Designing a minibinder against a bacterial glycosyl transferase

An aspartate in a target loop stands out at this site: it takes both a salt bridge and a hydrogen bond from the starting binder. The target is a group 1 family glycosyl transferase from Pseudomonadota, and the 86-residue binder lays its beta strands against it. All structures and outcomes here are computed predictions, untested in the laboratory.

Target sequence: MRRVLMIGPGTNGGIAAVVDACLEPEFVSHWRIERLCSYEGPALPTQLRVMAAAGIRLLTRLLARRLAIVHAHSASRGSFWRKSVLCALADLFGVPYVFHVHSGEFGVFYGSECGPAAKWWIRRTLRRAACVIALTEAWSKVLLAIEPRASVRVIGNPVRVPDALPTEGGSGRPQVLFLGRLREKKGVFDLVRAIPLVLKRVPDAVFTLAGVGETEAVRRLALELGVSDAVRLPGWIGGGDKDAELSAARVLVLPSYFEGLPVCILEAMAAGVPVVATPVGGIPELLGEGECGLLVPPGDVQALAESLVVALEDTGLRRRLRESAFHRAVNYHAIRGVLRQLDAVYRSVTAAGRADAASR

Starting binder: MSKFRKYSWSVSYEHMGIKREYQYFFFVFDNGDLIIFKFVNEYDPDGNLKPKVKVKFISENGKEKTFESENEEDIEKARELVKKLS

Computed backbone of the complex, before any changes:
Amino acid sequence: MRRVLMIGPGTNGGIAAVVDACLEPEFVSHWRIERLCSYEGPALPTQLRVMAAAGIRLLTRLLARRLAIVHAHSASRGSFWRKSVLCALADLFGVPYVFHVHSGEFGVFYGSECGPAAKWWIRRTLRRAACVIALTEAWSKVLLAIEPRASVRVIGNPVRVPDALPTEGGSGRPQVLFLGRLREKKGVFDLVRAIPLVLKRVPDAVFTLAGVGETEAVRRLALELGVSDAVRLPGWIGGGDKDAELSAARVLVLPSYFEGLPVCILEAMAAGVPVVATPVGGIPELLGEGECGLLVPPGDVQALAESLVVALEDTGLRRRLRESAFHRAVNYHAIRGVLRQLDAVYRSVTAAGRADAASR
Amino acid sequence: MSKFRKYSWSVSYEHMGIKREYQYFFFVFDNGDLIIFKFVNEYDPDGNLKPKVKVKFISENGKEKTFESENEEDIEKARELVKKLS
């Protein structure tokens, strides 16, 4: 049986996390999955070297007739251009490709940032794909508006889910956790502006803003607003440190202006941490359209503060949100279920030429 | 005590010409029951409205019942129920 080649970035991020989750031993063994890195950093010499190496490695497998599927994990802009070229190479050799879209900005990218030739290439890439995977129904509609002839399937991002809902932390100061880059598009400055309003109602609240970026601007705003004592800025956290912060958090907040399907929300849902977020990208569908978390308008500092107060103070609502989000993570995002959907896509893509292999 | 707390939010979101307006109401009862009313107005790129309501009841023991409809009579009945509970 020929291999599935998964193409993704070599750098950390949400796409890398999704690819890593697909590397469960049984799934990897069944499809003989091989990983190909197409990006390792922004420097032009690095980009050229990595892309040339990826192209040679792909071409070698294509010439040796070793590939059944190319599965490309793509965002917008540079990520799209790199992955679409590699997909076009696979298409030239008659190898079907699955085009997996991870960017909530893909519609803006196509509509506002591309000229006619680029738009033609995008439409071709979507149309020629054996399957296009969208993270939500909303994204599927956007992709079909761009190219009505595309075959689109909706598959959400996976998360590791513990066997049972984790015990709610019950000691210490109520903690609000933000996990993400400290940049305006993530809404971190809106969050800092909400802190004085939250502290009027929940004076012992603590705000952990975990990430890198405009850290000094965040610190300066917190000082200006007189809330420095309530703010922790630990820098980037991962692994066990992230697990510890999630288990201690009373609420996770992600007041972003733009998102795909943010992994930190999935991680909070799996950890039993109620979520306050904005209805951007895949967030509304992820949170059950408000059934599994609180949705607030981006930029609305007052609504953000009120939702945080509610999540911090209403034990009954918090318990129900924790339970609802955990069950949604189990039902729609558990790795095993996501891999069953991917398996179905791969079987469908290979069925016309491989039905005799399955029936033997 | 058969009391409850009401929470409501309204939020709009638009992507690639498809606008959605969310309005939802949470009724959180002291016994642990939760009723969620979710009203969604979806506007296609031409401005045509596709309204929807979803009502979800979650009992204290986690048992769920769900009602969904795109029918305007059902949507209006759900809005009347929200008013009666408010």

Each mutant is made from the parent, meaning the best design so far, and compared with it.

Mutant 1. Q: Binder Y7 packs against target V310 and L317 and hydrogen bonds to that aspartate, D314, while binder I58 grazes target R320 and S324. What follows from Y to S at position 7 with I to L at position 58? A: The pair is predicted to weaken binding, and no reliable pose emerges. Serine is probably too short to replace tyrosine, though either mutation could be responsible.

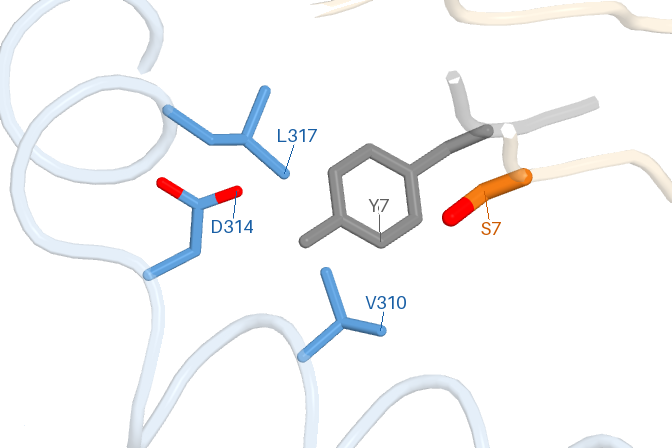
Y to S at position 7, with the old side chain gray, the new one orange, and target V310, D314 and L317 blue. Here and below, any dashes link polar atoms that lie close in one sampled model; the description keeps to bonds found in a majority of the models.

Mutant 2. Q: On the second strand, binder F26 lightly contacts target G290, G293 and L317. How does F to M at position 26 fare? A: This mutant is expected to be a weaker binder. Its placement is uncertain, but a flexible chain may fill this space less well than a flat ring.

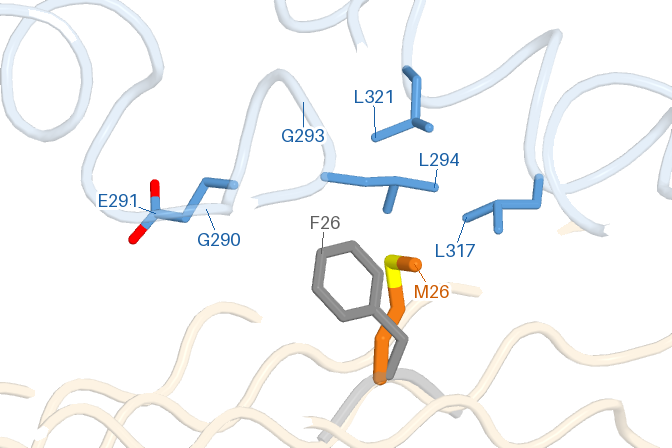
F to M at position 26, overlaid on the parent's pose, near target G290, G293 and L317.

Mutant 3. Q: Binder Y7 meets target V310, D314 and L317, and binder I36 rests against target E291. What about Y to I at position 7 with I to T at position 36? A: Weaker binding is predicted, with no dependable pose. Isoleucine, like serine, lacks tyrosine's ring and far-reaching hydroxyl, which may matter, although the second mutation clouds the comparison.

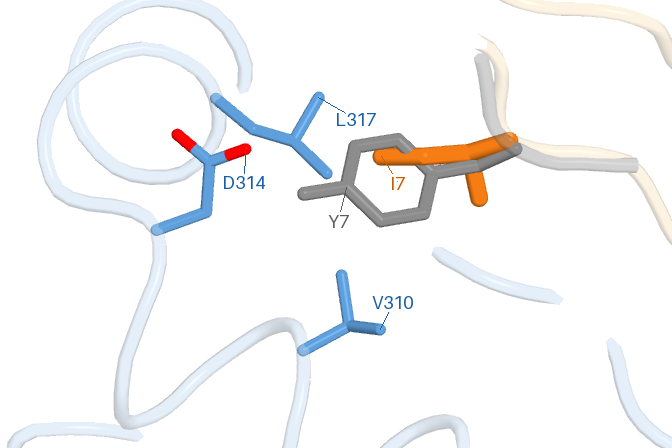
Y to I at position 7, overlaid on the parent's pose, near target V310, D314 and L317.

Mutant 4. Q: Binder H15 brushes target G104 and V142, and binder Y24 lies against target L295. What do H to E at position 15 and Y to V at position 24 do? A: Together they are predicted to strengthen binding, and this mutant becomes the parent. Binder E15 only skims target G104 and W139, as binder V24 does target E289 and G290. Binder F26 gains packing against target E291 and L321, while binder V11 loses target P297. A smaller residue at 24 may let the sheet settle differently, but neither mutation is tested alone.

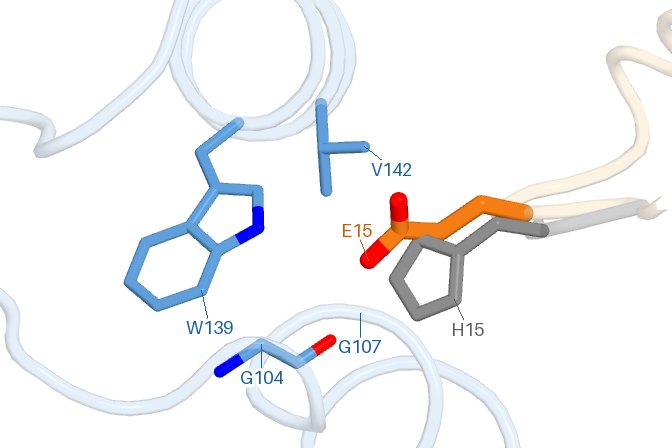
H to E at position 15, near target G104, W139 and V142.

Mutant 5. Q: On the third strand, binder K38 now forms salt bridges with target E289 and E291 and hydrogen bonds to the backbone of target G288. What is the effect of K to N at position 38? A: The mutation is predicted to weaken binding. The pose is unresolved, but short, neutral asparagine probably cannot replace lysine against this acidic loop.

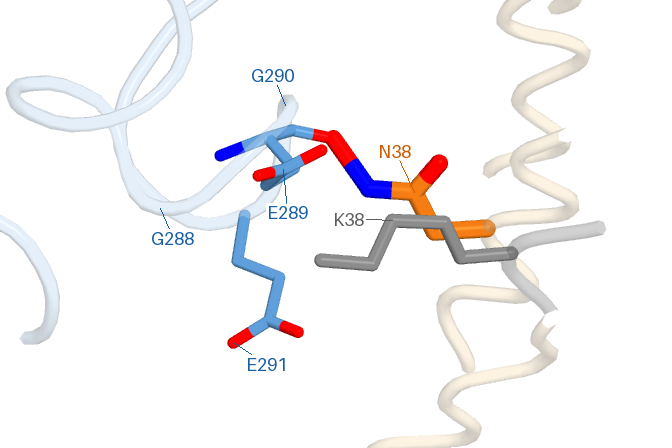
K to N at position 38, near target G288, E289 and E291.

Mutant 6. Q: On the first strand, binder R5 forms a salt bridge with target D314, and binder W9 covers target G290, L294 and L295. What happens with R to Q at position 5 and W to K at position 9? A: The result is expected to be a far weaker binder, and it cannot be placed reliably. Losing the charge pair, putting a charge against leucines, or both could explain this.

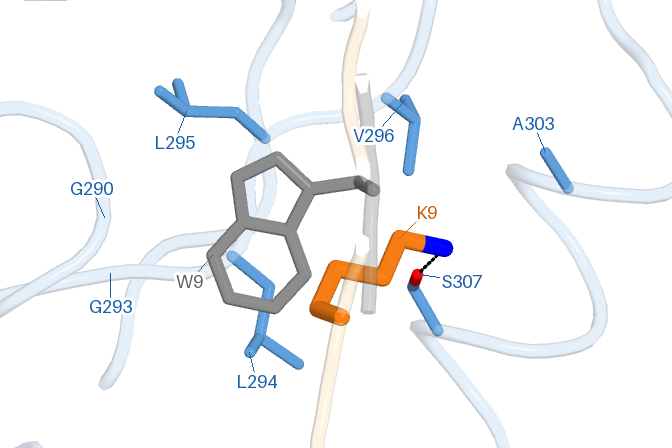
W to K at position 9, near target G290, L294 and L295.

Mutant 7. Q: Binder E15 makes only glancing contact with target G104 and W139. How does E to K at position 15 compare? A: Reversing the charge is predicted to weaken binding. No trustworthy pose results, and the parent's sparse contacts here do not explain the loss.

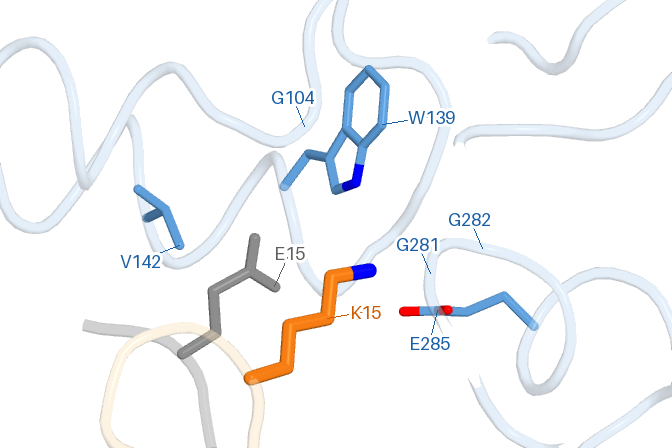
E to K at position 15, near target G104, W139 and E285.

Mutant 8. Q: On the fifth strand, binder G62 just reaches target R320. What does G to Q at position 62 bring? A: A weaker binder is expected. The glutamine packs against target E323, and binder V11 regains target P297, so the contacts do not account for the outcome. Perhaps the backbone here prefers glycine's freedom.

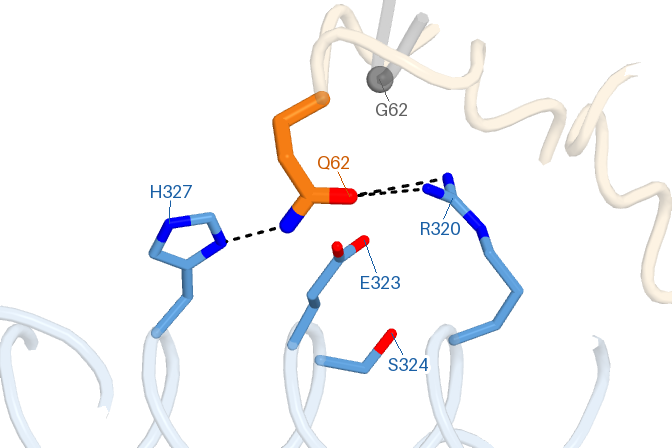
G to Q at position 62, near target R320 and E323.

Mutant 9. Q: E76 sits on the binder's helix, without lasting target contact. What comes of E to A at position 76? A: Predicted binding is about the same, and the parent is kept. Alanine makes no steady contact either, probably because this position lies away from the interface.

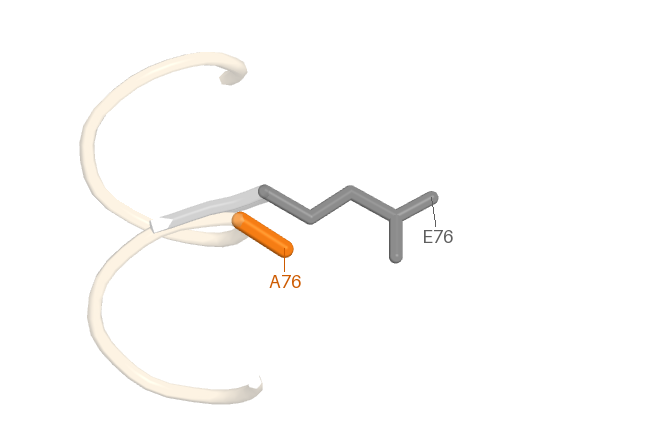
E to A at position 76, with no target residue close enough to draw.

Mutant 10. Q: Binder F26 now packs against target G290, E291, L317 and L321. What about F to Y at position 26? A: This is predicted to strengthen binding greatly, giving a new parent. The tyrosine hydrogen bonds to the backbone of target G290 and contacts target L294 and L317. Binder W9 trades target L294 for E289, and binder V11 gains target V296 and P297. The likely advantage is a ring that keeps nonpolar packing while its hydroxyl anchors the target loop.

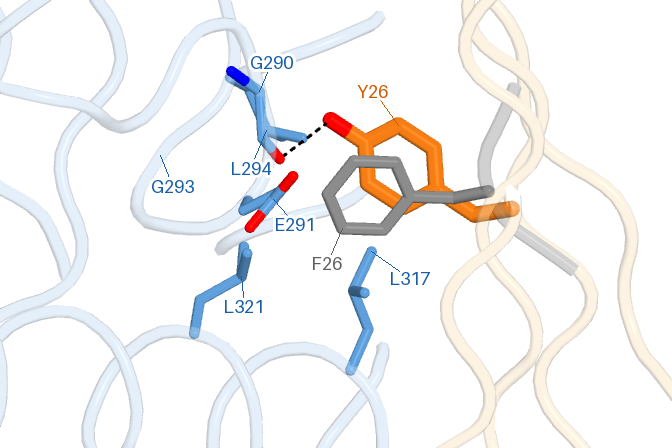
F to Y at position 26, near target G290, L294 and L317.

Mutant 11. Q: On the third strand, binder L34 leans on target L317 and R320. How does L to T at position 34 fare? A: Much weaker binding is predicted, without a settled pose. Threonine is shorter and more polar, so it probably covers the target's leucine and the arginine's carbon chain poorly.

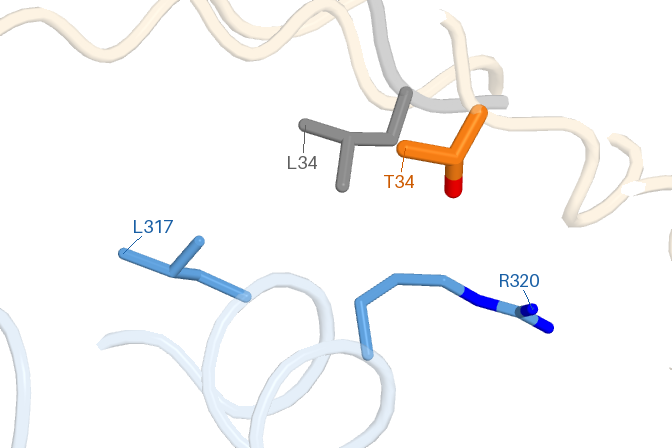
L to T at position 34, near target L317 and R320.

Mutant 12. Q: In the binder's loops, M16 touches target G107 and V142, and E60 makes a backbone hydrogen bond with target R320. What follows from M to L at position 16 with E to Y at position 60? A: The mutant is expected to be a far weaker binder, and its position is unclear. Branched leucine may fit poorly, or bulky tyrosine may disturb its loop; the effects cannot be separated.

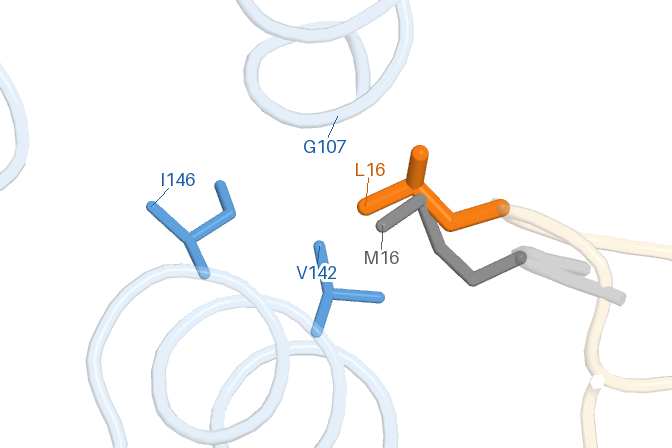
M to L at position 16, near target G107, V142 and I146.

Mutant 13. Q: On the second strand, binder V28 sits against G316 and L317 of a target helix. What does V to W at position 28 do? A: It is predicted to weaken binding sharply. No reliable pose is found, but glycine lets a helix approach closely, probably leaving too little room for tryptophan.

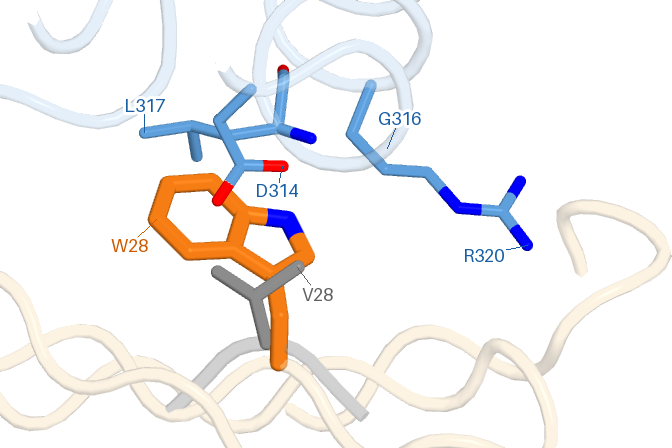
V to W at position 28, overlaid on the parent's pose, near target G316 and L317.

Mutant 14. Q: With binder V28 against target G316 and L317, and binder E60 hydrogen bonded to target R320, what about V to L at position 28 plus E to N at position 60? A: A far weaker binder is expected. Leucine keeps valine's partners, but asparagine only grazes target R320, and binder I58 loses its packing there. Extra bulk at 28 might lift the sheet, or asparagine might reshape the loop.

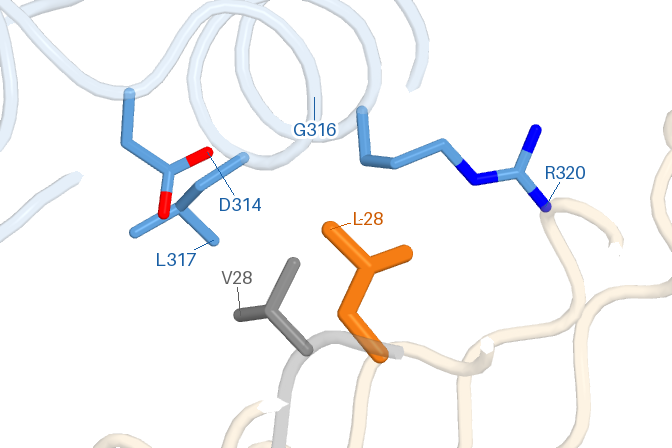
V to L at position 28, near target G316, L317 and R320.

Mutant 15. Q: On the first strand, binder V11 contacts target P279, V296 and P297. What is the effect of V to F at position 11? A: The mutant is expected to be a much stronger binder and becomes the parent. Phenylalanine packs against target P279 and L295. Binder W9 shifts from target E289, G290 and L295 to L294, and binder K38 gains packing with target E291. The broad ring probably covers this nonpolar patch more fully.

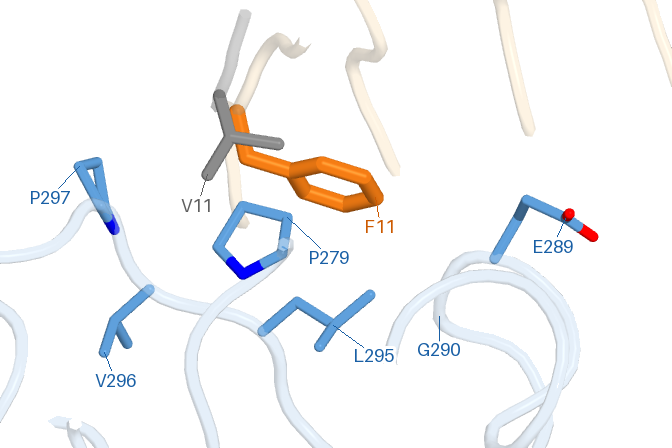
V to F at position 11, near target P279, L295, V296 and P297.

Mutant 15 is the best design overall and is predicted to bind far more strongly than the start. It carries V to F at position 11, H to E at position 15, Y to V at position 24 and F to Y at position 26.

Final binder: MSKFRKYSWSFSYEEMGIKREYQVFYFVFDNGDLIIFKFVNEYDPDGNLKPKVKVKFISENGKEKTFESENEEDIEKARELVKKLS

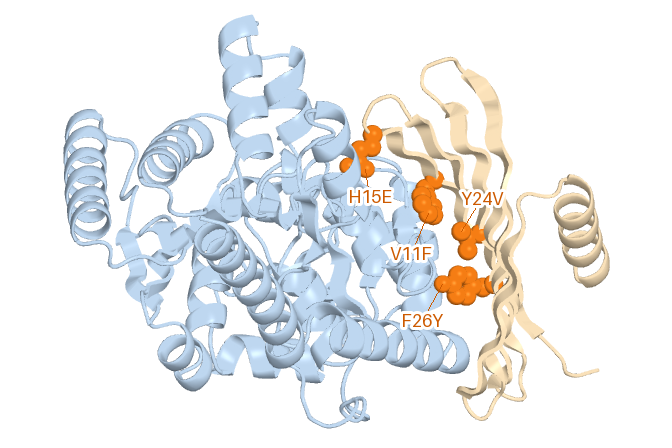
The final complex, with the target pale blue, the binder pale orange, and side chains that differ from the start as orange spheres.

For this target, the predictions favor a sheet with an aromatic center. The clearest cases are binder F11 against target P279 and L295, and binder Y26 linking target L317 to the G290 backbone. Binder Y7, by target V310 and D314, and binder W9, by target L294 and S307, also look valuable, though they are changed only in double mutants. Likewise, binder E15 and V24 are favored as a pair.

Around that center, the predictions favor compact valine at binder position 28 and leucine at 34, facing the target helix that bears L317 and R320. Positive side chains suit the acidic loops: binder K38, K54 and K56 pair with target E291, and binder R5 with target D314. The models argue against tryptophan at binder position 28, short polar residues at 34 or 38, lysine at 15 and glutamine at 62, and, less certainly, against disturbing the binder loop that hydrogen bonds to target R320.